# Side-chain replacements in a nanobody against a Listeria grayi acetyltransferase

A binder for this site must cover exposed hydrocarbon while accommodating the acidic and basic side chains beside it. Burying nonpolar surface is generally favorable, but taking water from a charge is costly unless a partner compensates. The target is a GNAT-family acetyltransferase from Listeria grayi, possibly one domain of it, and the binder is a nanobody (VHH). All structures and outcomes here come from computation, and no affinity has been measured.

Target sequence: MEFREAANKIYVVNDSGETIGTASLSFPKPDIFTIDSVVVVEAARGRGLAAKLVELSVIRAIREEKKIVPVCSYAVAQFEKRTDYQLVEAAHL

Starting nanobody: EVQLVESGGGLVQTGDSLRLSCAASGSIFDKYPMAWFRQAPGKQRELVARVRPRGRASYADFAKVRFTISRDTAKQTVYLQMSSLRPEDTAVYYCAVLTLYGSYWGQGTQVTVSS

Co-folded model of the target and the binder:
């Protein structure tokens, strides 16, 4: 199982190379991106993959010196739960 | 591996100013976002101010006028200049950094503002 990054998403593949989870991102401003959805296939749920996809999005923000607006409900909940994510959070665009 | 040590807290009177310092081990201030948080007794920890490596500082609404966050990269130190202090500013103030490997927090410095 391997996590991968593309321009507008962070995703995880199984050993067969099939995508089993995705955090979809948008970059509406140079210093801000949004987490628009976090989806994990039913068979892969319960393994903490969705939380890891949000964590990797936060790591990307640190690396790229950007802020995050959490849009989807899962990302919003993760940012409410994790006080440290506030260091990269933007309230709105 | 990152250690943060806060200092500068104490007992002051309403209207006083204080400058908090957060010294870091290692070279982190030009790489990672840093912030001051505070926690009053019986309340949740709340963001006071933050600064990104190459971005402007930002502040919670209660802090925008009275507090200033700054950093000195050469000294690996971040500061919180607090002015016009009020009893409701009484809290333990924590410095935090969010790195590629996780977050690190200092032990906190107590600020007590008497009327």
């Amino acid at each position: 199982m391997e996590f991968r990054e593309a321009a507008n998403k962070i995703y995880v593949v199984n050993d067969s190379g099939e995508t089993i989870g995705t955090a979809s991102l948008s970059f509406p401003k140079p210093d801000i991106f949004t987490i628009d959805s976090v989806v994990v296939v039913e068979a892969a749920r319960g393994r903490g993959l969705a939380a890891k996809l949000v964590e990797l999005s936060v790591i990307r923000a640190i690396r790229e010196e950007k802020k995050i607006v959490p849009v989807c409900s899962y990302a919003v909940a993760q940012f409410e739960k994790r006080t440290d994510y506030q260091l990269v959070e933007a309230a709105h665009l | 591996e990152v250690q943060l040590v806060e200092s500068g807290g104490g007992l002051v009177q309403t209207g006083d100013s204080l400058r908090l310092s957060c010294a870091a081990s290692g070279s982190i201030f030009d790489k990672y976002p840093m912030a001051w948080f505070r926690q009053a007794p019986g309340k949740q920890r709340e963001l006071v101010a933050r600064v990104r490596p190459r971005g402007r500082a930002s502040y919670a609404d209660f802090a925008k006028v009275r507090f200033t966050i700054s950093r000195d990269t050469a000294k690996q130190t971040v500061y919180l200049q607090m002015s016009s202090l009020r009893p409701e500013d009484t809290a333990v103030y924590y410095c935090a950094v969010l790195t590629l490997y996780g977050s690190y927090w200092g032990q906190g410095t107590q600020v007590t503002v008497s009327s």

Numbering is sequential along each chain and follows no antibody scheme. The site combines helical target residues, including Ile62, Asp84, Leu87 and Val88, with Glu65 in a loop and Lys67 in a strand. Each candidate is built from and compared with the reference, the leading design at that point, initially the starting nanobody. Replacements are always in the binder.

## Ala35Tyr/Leu98Val

Ala35Tyr/Leu98Val is predicted to bind much more weakly. In the reference, Ala35 of CDR1 rests against target Leu87, and Leu98 of CDR3 lies against target Ile62, Leu87 and Val88. The candidate yields no reliable pose, so its contacts are unknown. Tyrosine may crowd a space suited to a methyl group, and valine may be too short to span the hydrophobic patch.

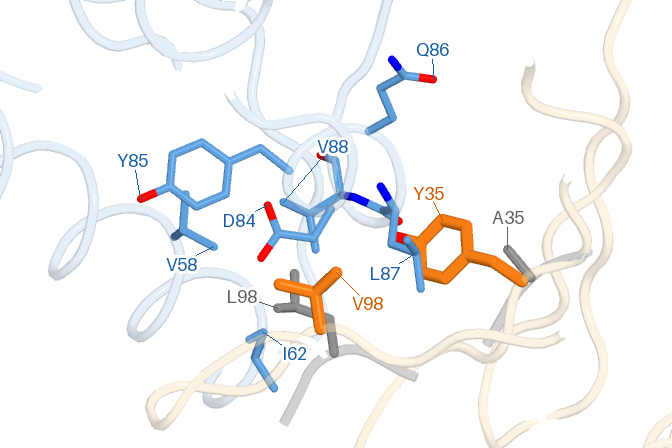
Leu98Val and Ala35Tyr are overlaid on the reference pose near target Ile62, Leu87 and Val88, with old side chains gray, new ones orange and target residues blue. Throughout, dashed lines are the polar contacts of just the one model drawn; the text counts only contacts that most of the models share.

## Arg50Asp/Arg54Lys/Leu98Val

The predicted effect of Arg50Asp/Arg54Lys/Leu98Val is strongly negative. Arg50 of CDR2 sits near the similarly charged target Lys67, but it also touches Leu87 and hydrogen-bonds to the target backbone at Gln86 and Glu89. Binder Arg54 forms a salt bridge with target Glu65. The candidate cannot be placed with confidence. Aspartate would remove the repulsion but cannot donate those hydrogen bonds, a possible cost alongside the shorter side chain at 98.

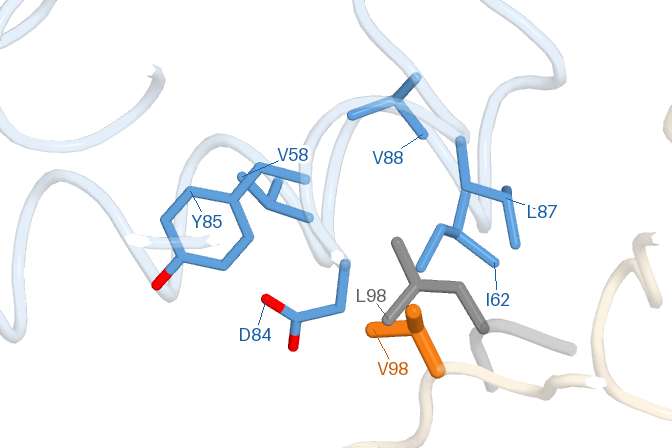
Leu98Val is shown with target Val58, Ile62, Leu87 and Val88.

## Arg50His/Arg54Tyr/Leu98Asp

Arg50His/Arg54Tyr/Leu98Asp comes out far behind in the prediction, with no dependable bound arrangement. Histidine lacks the reach of Arg50, and tyrosine cannot reproduce the salt bridge to target Glu65. Aspartate at 98 would put a charge against nonpolar target side chains, plausibly at a heavy desolvation cost.

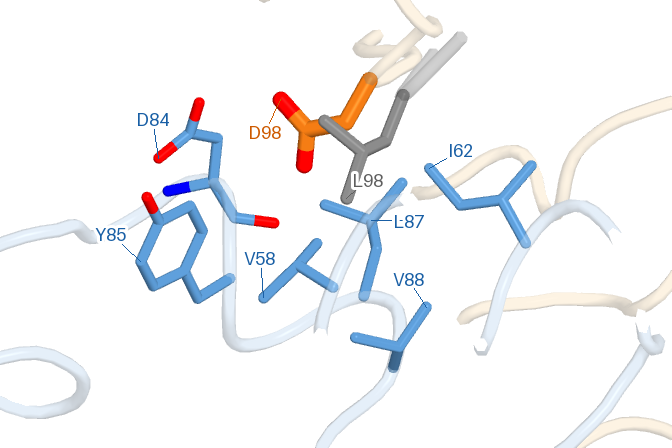
Leu98Asp is overlaid on the reference pose near target Ile62, Asp84, Leu87 and Val88.

## Pro33Val/Leu98Phe

For Pro33Val/Leu98Phe, much weaker binding is predicted. Both original residues contact target Leu87, and both substitutes are nonpolar, yet no credible complex emerges. Hydrophobicity alone appears insufficient: a rigid ring at 98 may fit poorly, or removing proline may alter CDR1.

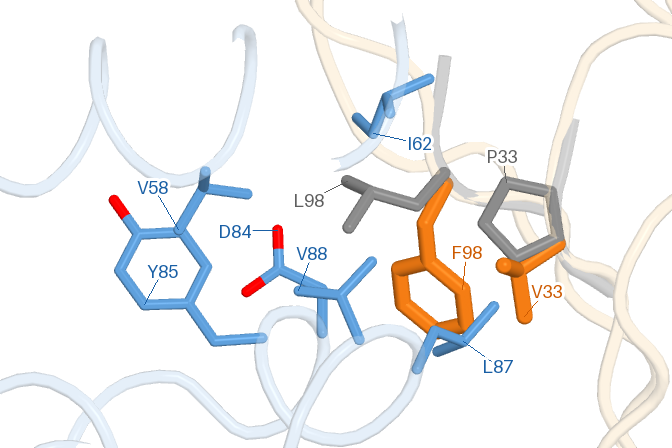
Leu98Phe and Pro33Val are overlaid on the reference pose beside target Ile62, Leu87 and Val88.

## Arg54Ser/Tyr101Ser

Arg54Ser/Tyr101Ser is predicted to bind more weakly. The salt bridge to target Glu65 disappears, and Ser54 forms no persistent contact in its place. Position 101 of CDR3 has no lasting contact with either side chain. The uncompensated loss at Glu65 may explain the result, although Tyr101 could also support its own loop. The starting nanobody remains the reference.

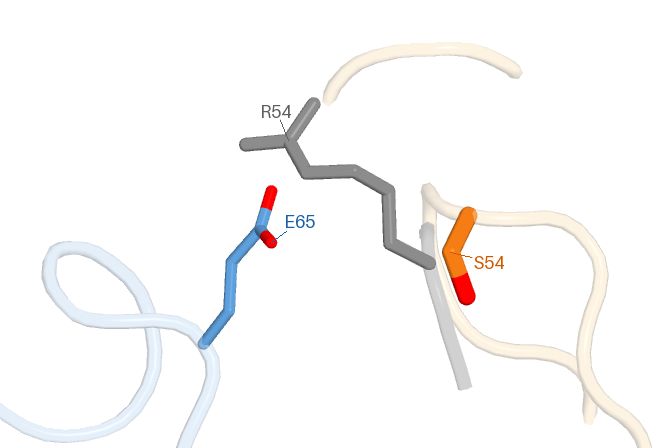
Arg54Ser is shown with target Glu65.

## Arg52Phe/Arg56His/Ser58Asp

Arg52Phe/Arg56His/Ser58Asp comes out far ahead in the prediction. All of these CDR2 positions now meet target Lys67. Arg52 holds a positive charge near that lysine in the reference, whereas Phe52 keeps the contact without the charge. Positions 56 and 58 previously have no consistent contact; His56 now grazes Lys67, and Asp58 forms a salt bridge with it. Binder Arg50 also gains a hydrogen bond to the backbone of target Leu87.

Exchanging repulsion for attraction around Lys67 is a reasonable explanation, though no single replacement can be credited. This candidate becomes the reference.

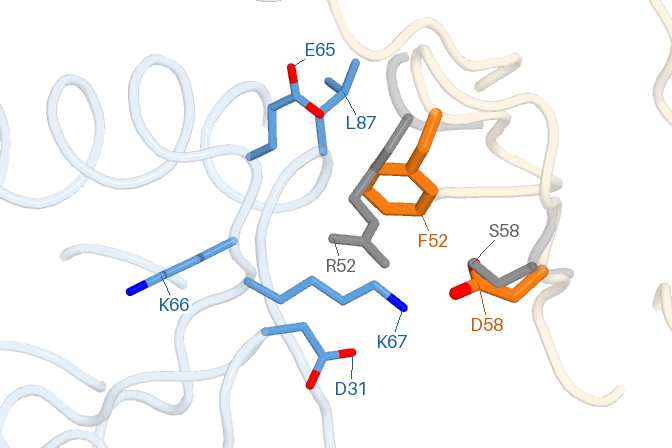
Arg52Phe and Ser58Asp are shown with target Glu65, Lys66 and Lys67.

## Arg54Ser/His56Lys/Leu98Ala

With Arg54Ser/His56Lys/Leu98Ala, the predicted effect is large and negative. Ser54 exchanges the salt bridge for hydrogen bonds to target Glu65, and Lys56 bonds to that residue's backbone. Ala98 still touches target Ile62 and Leu87 but loses Val88 and Asp84, both of which Leu98 reaches in this reference. Binder Pro33 and Arg50 also stop packing against Leu87. The new polar contacts apparently cannot offset a loosened hydrophobic center.

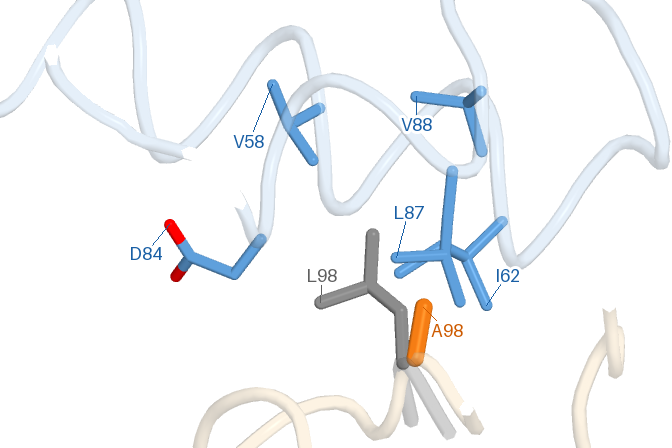
Leu98Ala is shown with target Ile62, Asp84, Leu87 and Val88.

## Pro33Ile/Ser103Gly

Pro33Ile/Ser103Gly is predicted to bind more tightly. Ile33 keeps proline's contact with target Leu87. In CDR3, Ser103 touches and hydrogen-bonds to target Asp84, and Gly103 maintains a hydrogen bond through its backbone.

Contacts shift elsewhere too. Binder Phe52 gains target Glu65 and Lys66, and Arg50 settles against Lys67 while giving up its bond to Gln86. Binder Tyr32 leaves target Ile62, and Phe37 leaves Thr83. A larger aliphatic side chain and a more flexible backbone may together let the binder seat better. Both replacements enter the reference.

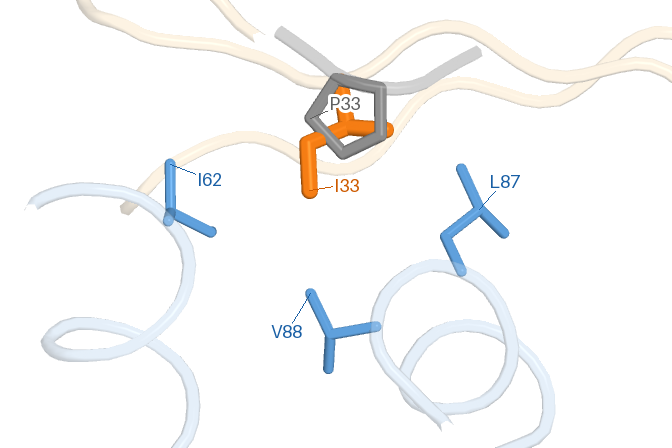
Pro33Ile is shown with target Ile62, Leu87 and Val88.

## Ile33Phe/Asp58Tyr

The prediction puts Ile33Phe/Asp58Tyr far behind and offers no trustworthy pose. Tyrosine removes the charge that pairs binder Asp58 with target Lys67, while phenylalanine puts a broad ring where Ile33 meets target Leu87. Lost attraction, crowding or both could be responsible.

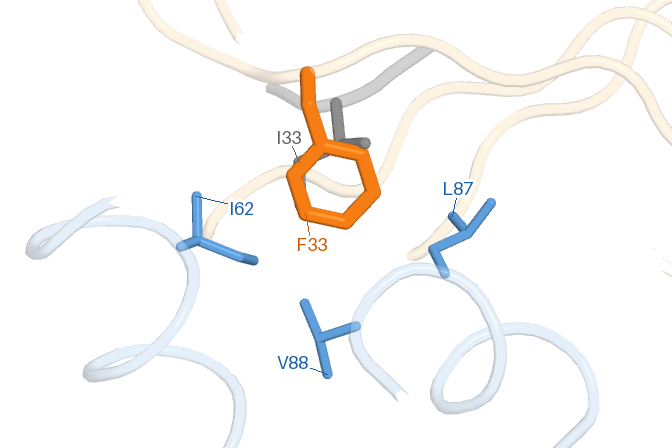
Ile33Phe is shown with target Ile62, Leu87 and Val88.

## Pro53Lys/Ala96Val/Leu98Trp

Pro53Lys/Ala96Val/Leu98Trp is expected to bind far more weakly. In the reference, binder Pro53 lies against target Glu65, and Ala96 joins Leu98 around target Leu87. The candidate's position on the target is unresolved. Enlarging both CDR3 residues may overfill the space around Leu87, and lysine, despite a charge suited to Glu65, removes proline's constraint on CDR2.

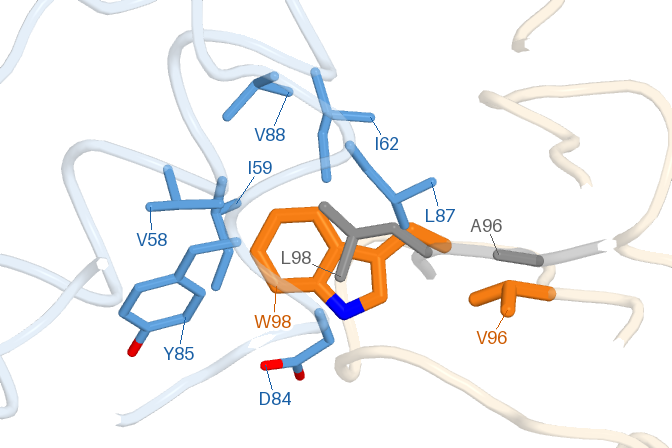
Leu98Trp and Ala96Val are shown with target Val58, Ile62, Leu87 and Val88.

## Arg54Asn/Leu98Ile/Gly103Arg

A strongly negative predicted effect follows from Arg54Asn/Leu98Ile/Gly103Arg, again without a well-defined complex. Asparagine cannot keep the salt bridge from Arg54 to target Glu65. Isoleucine matches leucine in size but branches nearer the backbone, which may spoil the fit at 98. Arginine could in principle pair with target Asp84, but its bulk may obstruct the backbone approach that Gly103 makes.

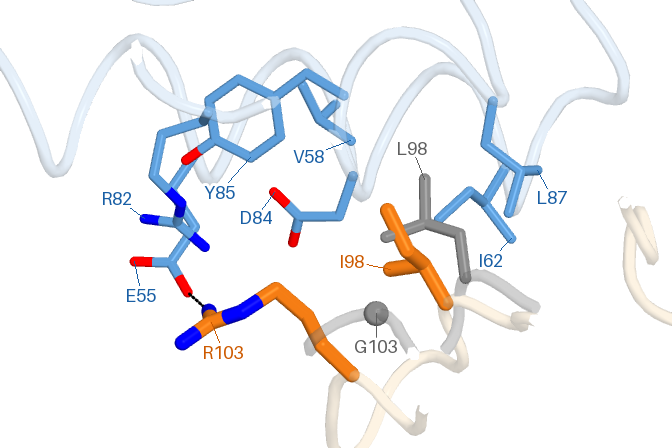
Leu98Ile and Gly103Arg are shown with target Ile62, Arg82, Asp84 and Leu87.

## Leu98Ala/Gly102Ser

Leu98Ala/Gly102Ser falls far behind in the prediction. Ala98 retains only target Leu87, losing Ile62, Asp84 and Val88. Ser102, like the glycine before it, just brushes target Asp84. Binder Arg50 is no longer close to the charge of target Lys67, yet any relief is insufficient. Lost packing at 98 is the likeliest cause, because the contact at 102 is unchanged.

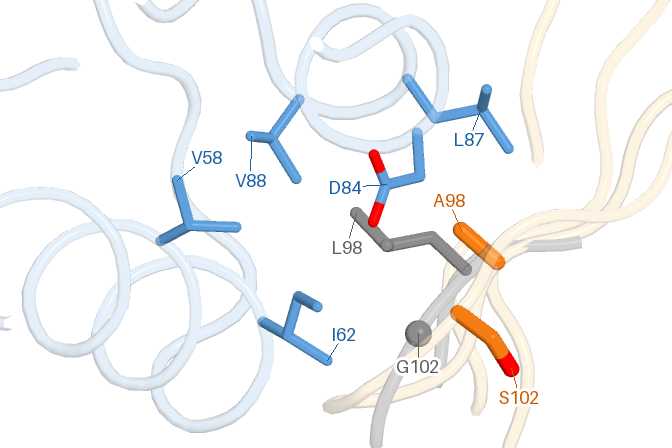
Leu98Ala and Gly102Ser are shown with target Ile62, Asp84, Leu87 and Val88.

## Phe29Ser/Arg54Ser

Tighter binding is predicted for Phe29Ser/Arg54Ser. Position 29 of CDR1 makes no sustained target contact before or after. At 54, serine gives up arginine's salt bridge and packing with target Glu65, but keeps a backbone hydrogen bond and adds a further hydrogen bond to that residue.

The salt bridge is therefore dispensable in this setting. Arg54Ser also appears in earlier candidates that come out behind, once without a lasting Glu65 contact and once alongside Leu98Ala, so its value may depend on its surroundings. The contacts do not reveal what Phe29Ser contributes. The pair is carried into the reference.

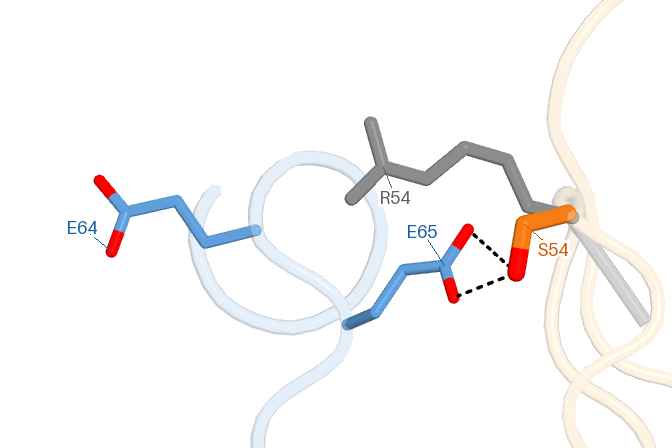
Arg54Ser is shown with target Glu64 and Glu65.

## Lys31Ile/Pro53Arg

Lys31Ile/Pro53Arg is predicted to bind much more weakly. Ile31 loses lysine's marginal contacts with target Ile62 and Arg63. Arg53 only skims target Glu65, where proline packs, and forms no salt bridge. Binder Tyr32 regains target Ile62 and Arg50 moves from the charge of Lys67, but Leu98 loses Val88 and Gly103 loses its bond to Asp84. These distant changes suggest a shift of the whole binder, perhaps because proline no longer shapes CDR2.

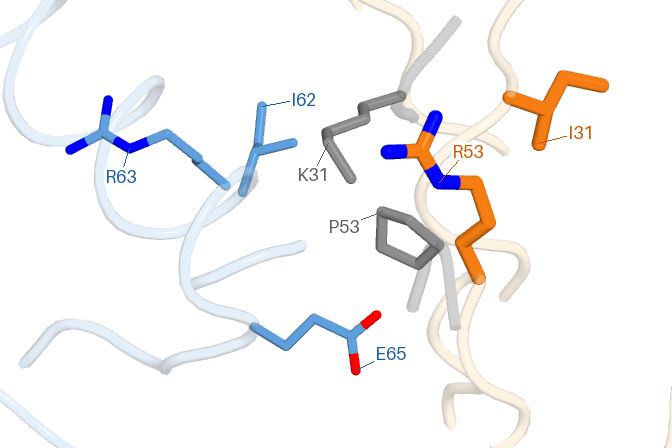
Pro53Arg and Lys31Ile are shown with target Ile62, Arg63 and Glu65.

## Asp58Phe/Leu98Lys/Thr99Val

The predicted effect of Asp58Phe/Leu98Lys/Thr99Val is sharply negative, and the pose is uncertain. Phenylalanine cannot form the salt bridge to target Lys67, and lysine would bring a charge into the hydrophobic patch. Either seems a likelier cause than the change at binder Thr99, which has only a glancing contact with target Ile62.

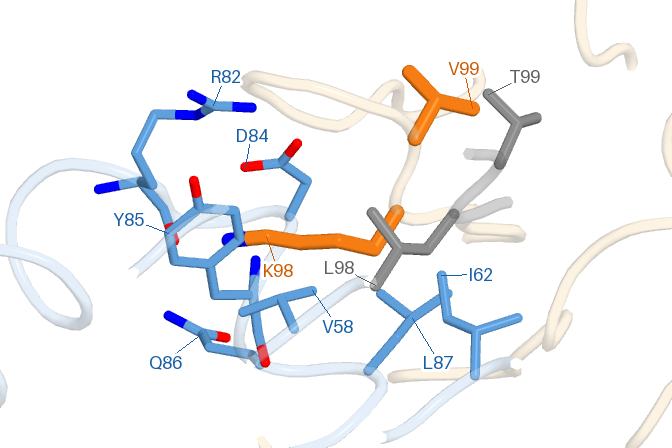
Leu98Lys and Thr99Val are overlaid on the reference pose near target Ile62, Asp84 and Leu87.

## Leu98Ala/Thr99Leu

Leu98Ala/Thr99Leu comes out far behind in the prediction. Ala98 again reaches only target Leu87, and binder Gly103 loses its hydrogen bond to target Asp84. Leu99 makes no more contact with target Ile62 than threonine does, so moving the leucine one position along does not appear to restore the packing.

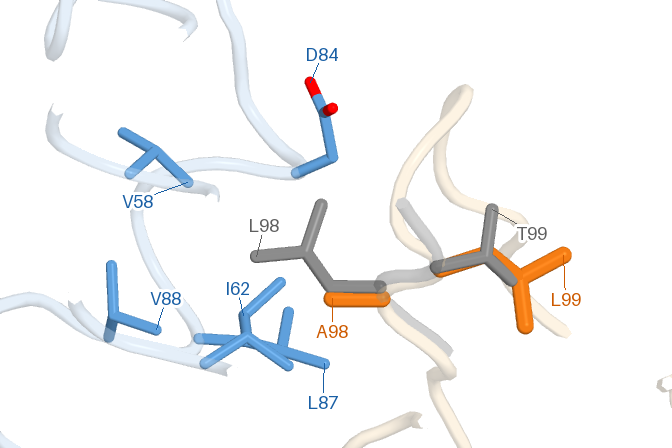
Leu98Ala and Thr99Leu are shown with target Ile62, Asp84, Leu87 and Val88.

## The resulting design

The best design carries Phe29Ser/Pro33Ile/Arg52Phe/Arg54Ser/Arg56His/Ser58Asp/Ser103Gly. It has a confidently modelled interface and is predicted to bind much more tightly than the starting nanobody.

Final nanobody: EVQLVESGGGLVQTGDSLRLSCAASGSISDKYIMAWFRQAPGKQRELVARVFPSGHADYADFAKVRFTISRDTAKQTVYLQMSSLRPEDTAVYYCAVLTLYGGYWGQGTQVTVSS

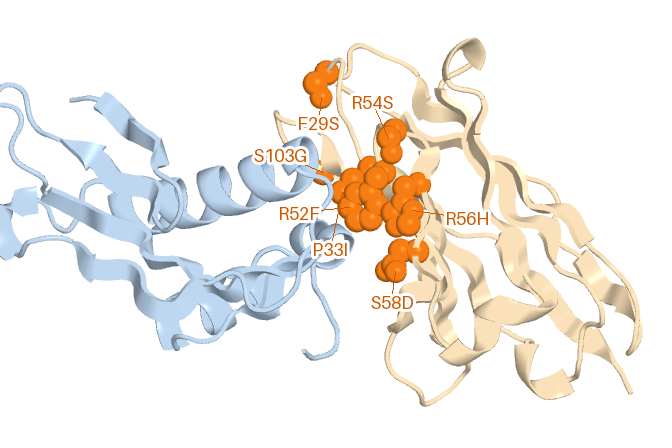
The final complex is shown with the target pale blue, the binder pale orange and side chains that differ from the start as orange spheres.

## What the predictions favor

The predictions favor close nonpolar coverage of target Ile62, Leu87 and Val88. Binder Leu98 spans this patch, supported by Ile33 and by Leu100 at Ile62, while Ala35, Ala96 and the framework residues Phe37 and Trp105 surround Leu87. Every candidate that replaces Leu98 comes out far behind, whether the substitute is smaller, differently branched, aromatic or charged, although each also carries other changes.

Around target Lys67, the favored combination is an acidic residue at binder position 58 and an uncharged ring at 52. Arg50 remains despite its charge, hydrogen-bonding to the target backbone at Leu87 and Glu89. Target Glu65 is served by packing from Phe52 and Pro53 and hydrogen bonds from Ser54, and target Asp84 by the backbone of Gly103.

With the caution that no replacement is tested alone, the predictions argue against changing Leu98, enlarging Ala35 or Ala96, placing aromatic residues at 33 or 58, and exchanging Pro53 or Gly103 for a long basic side chain merely because an acidic target residue lies nearby.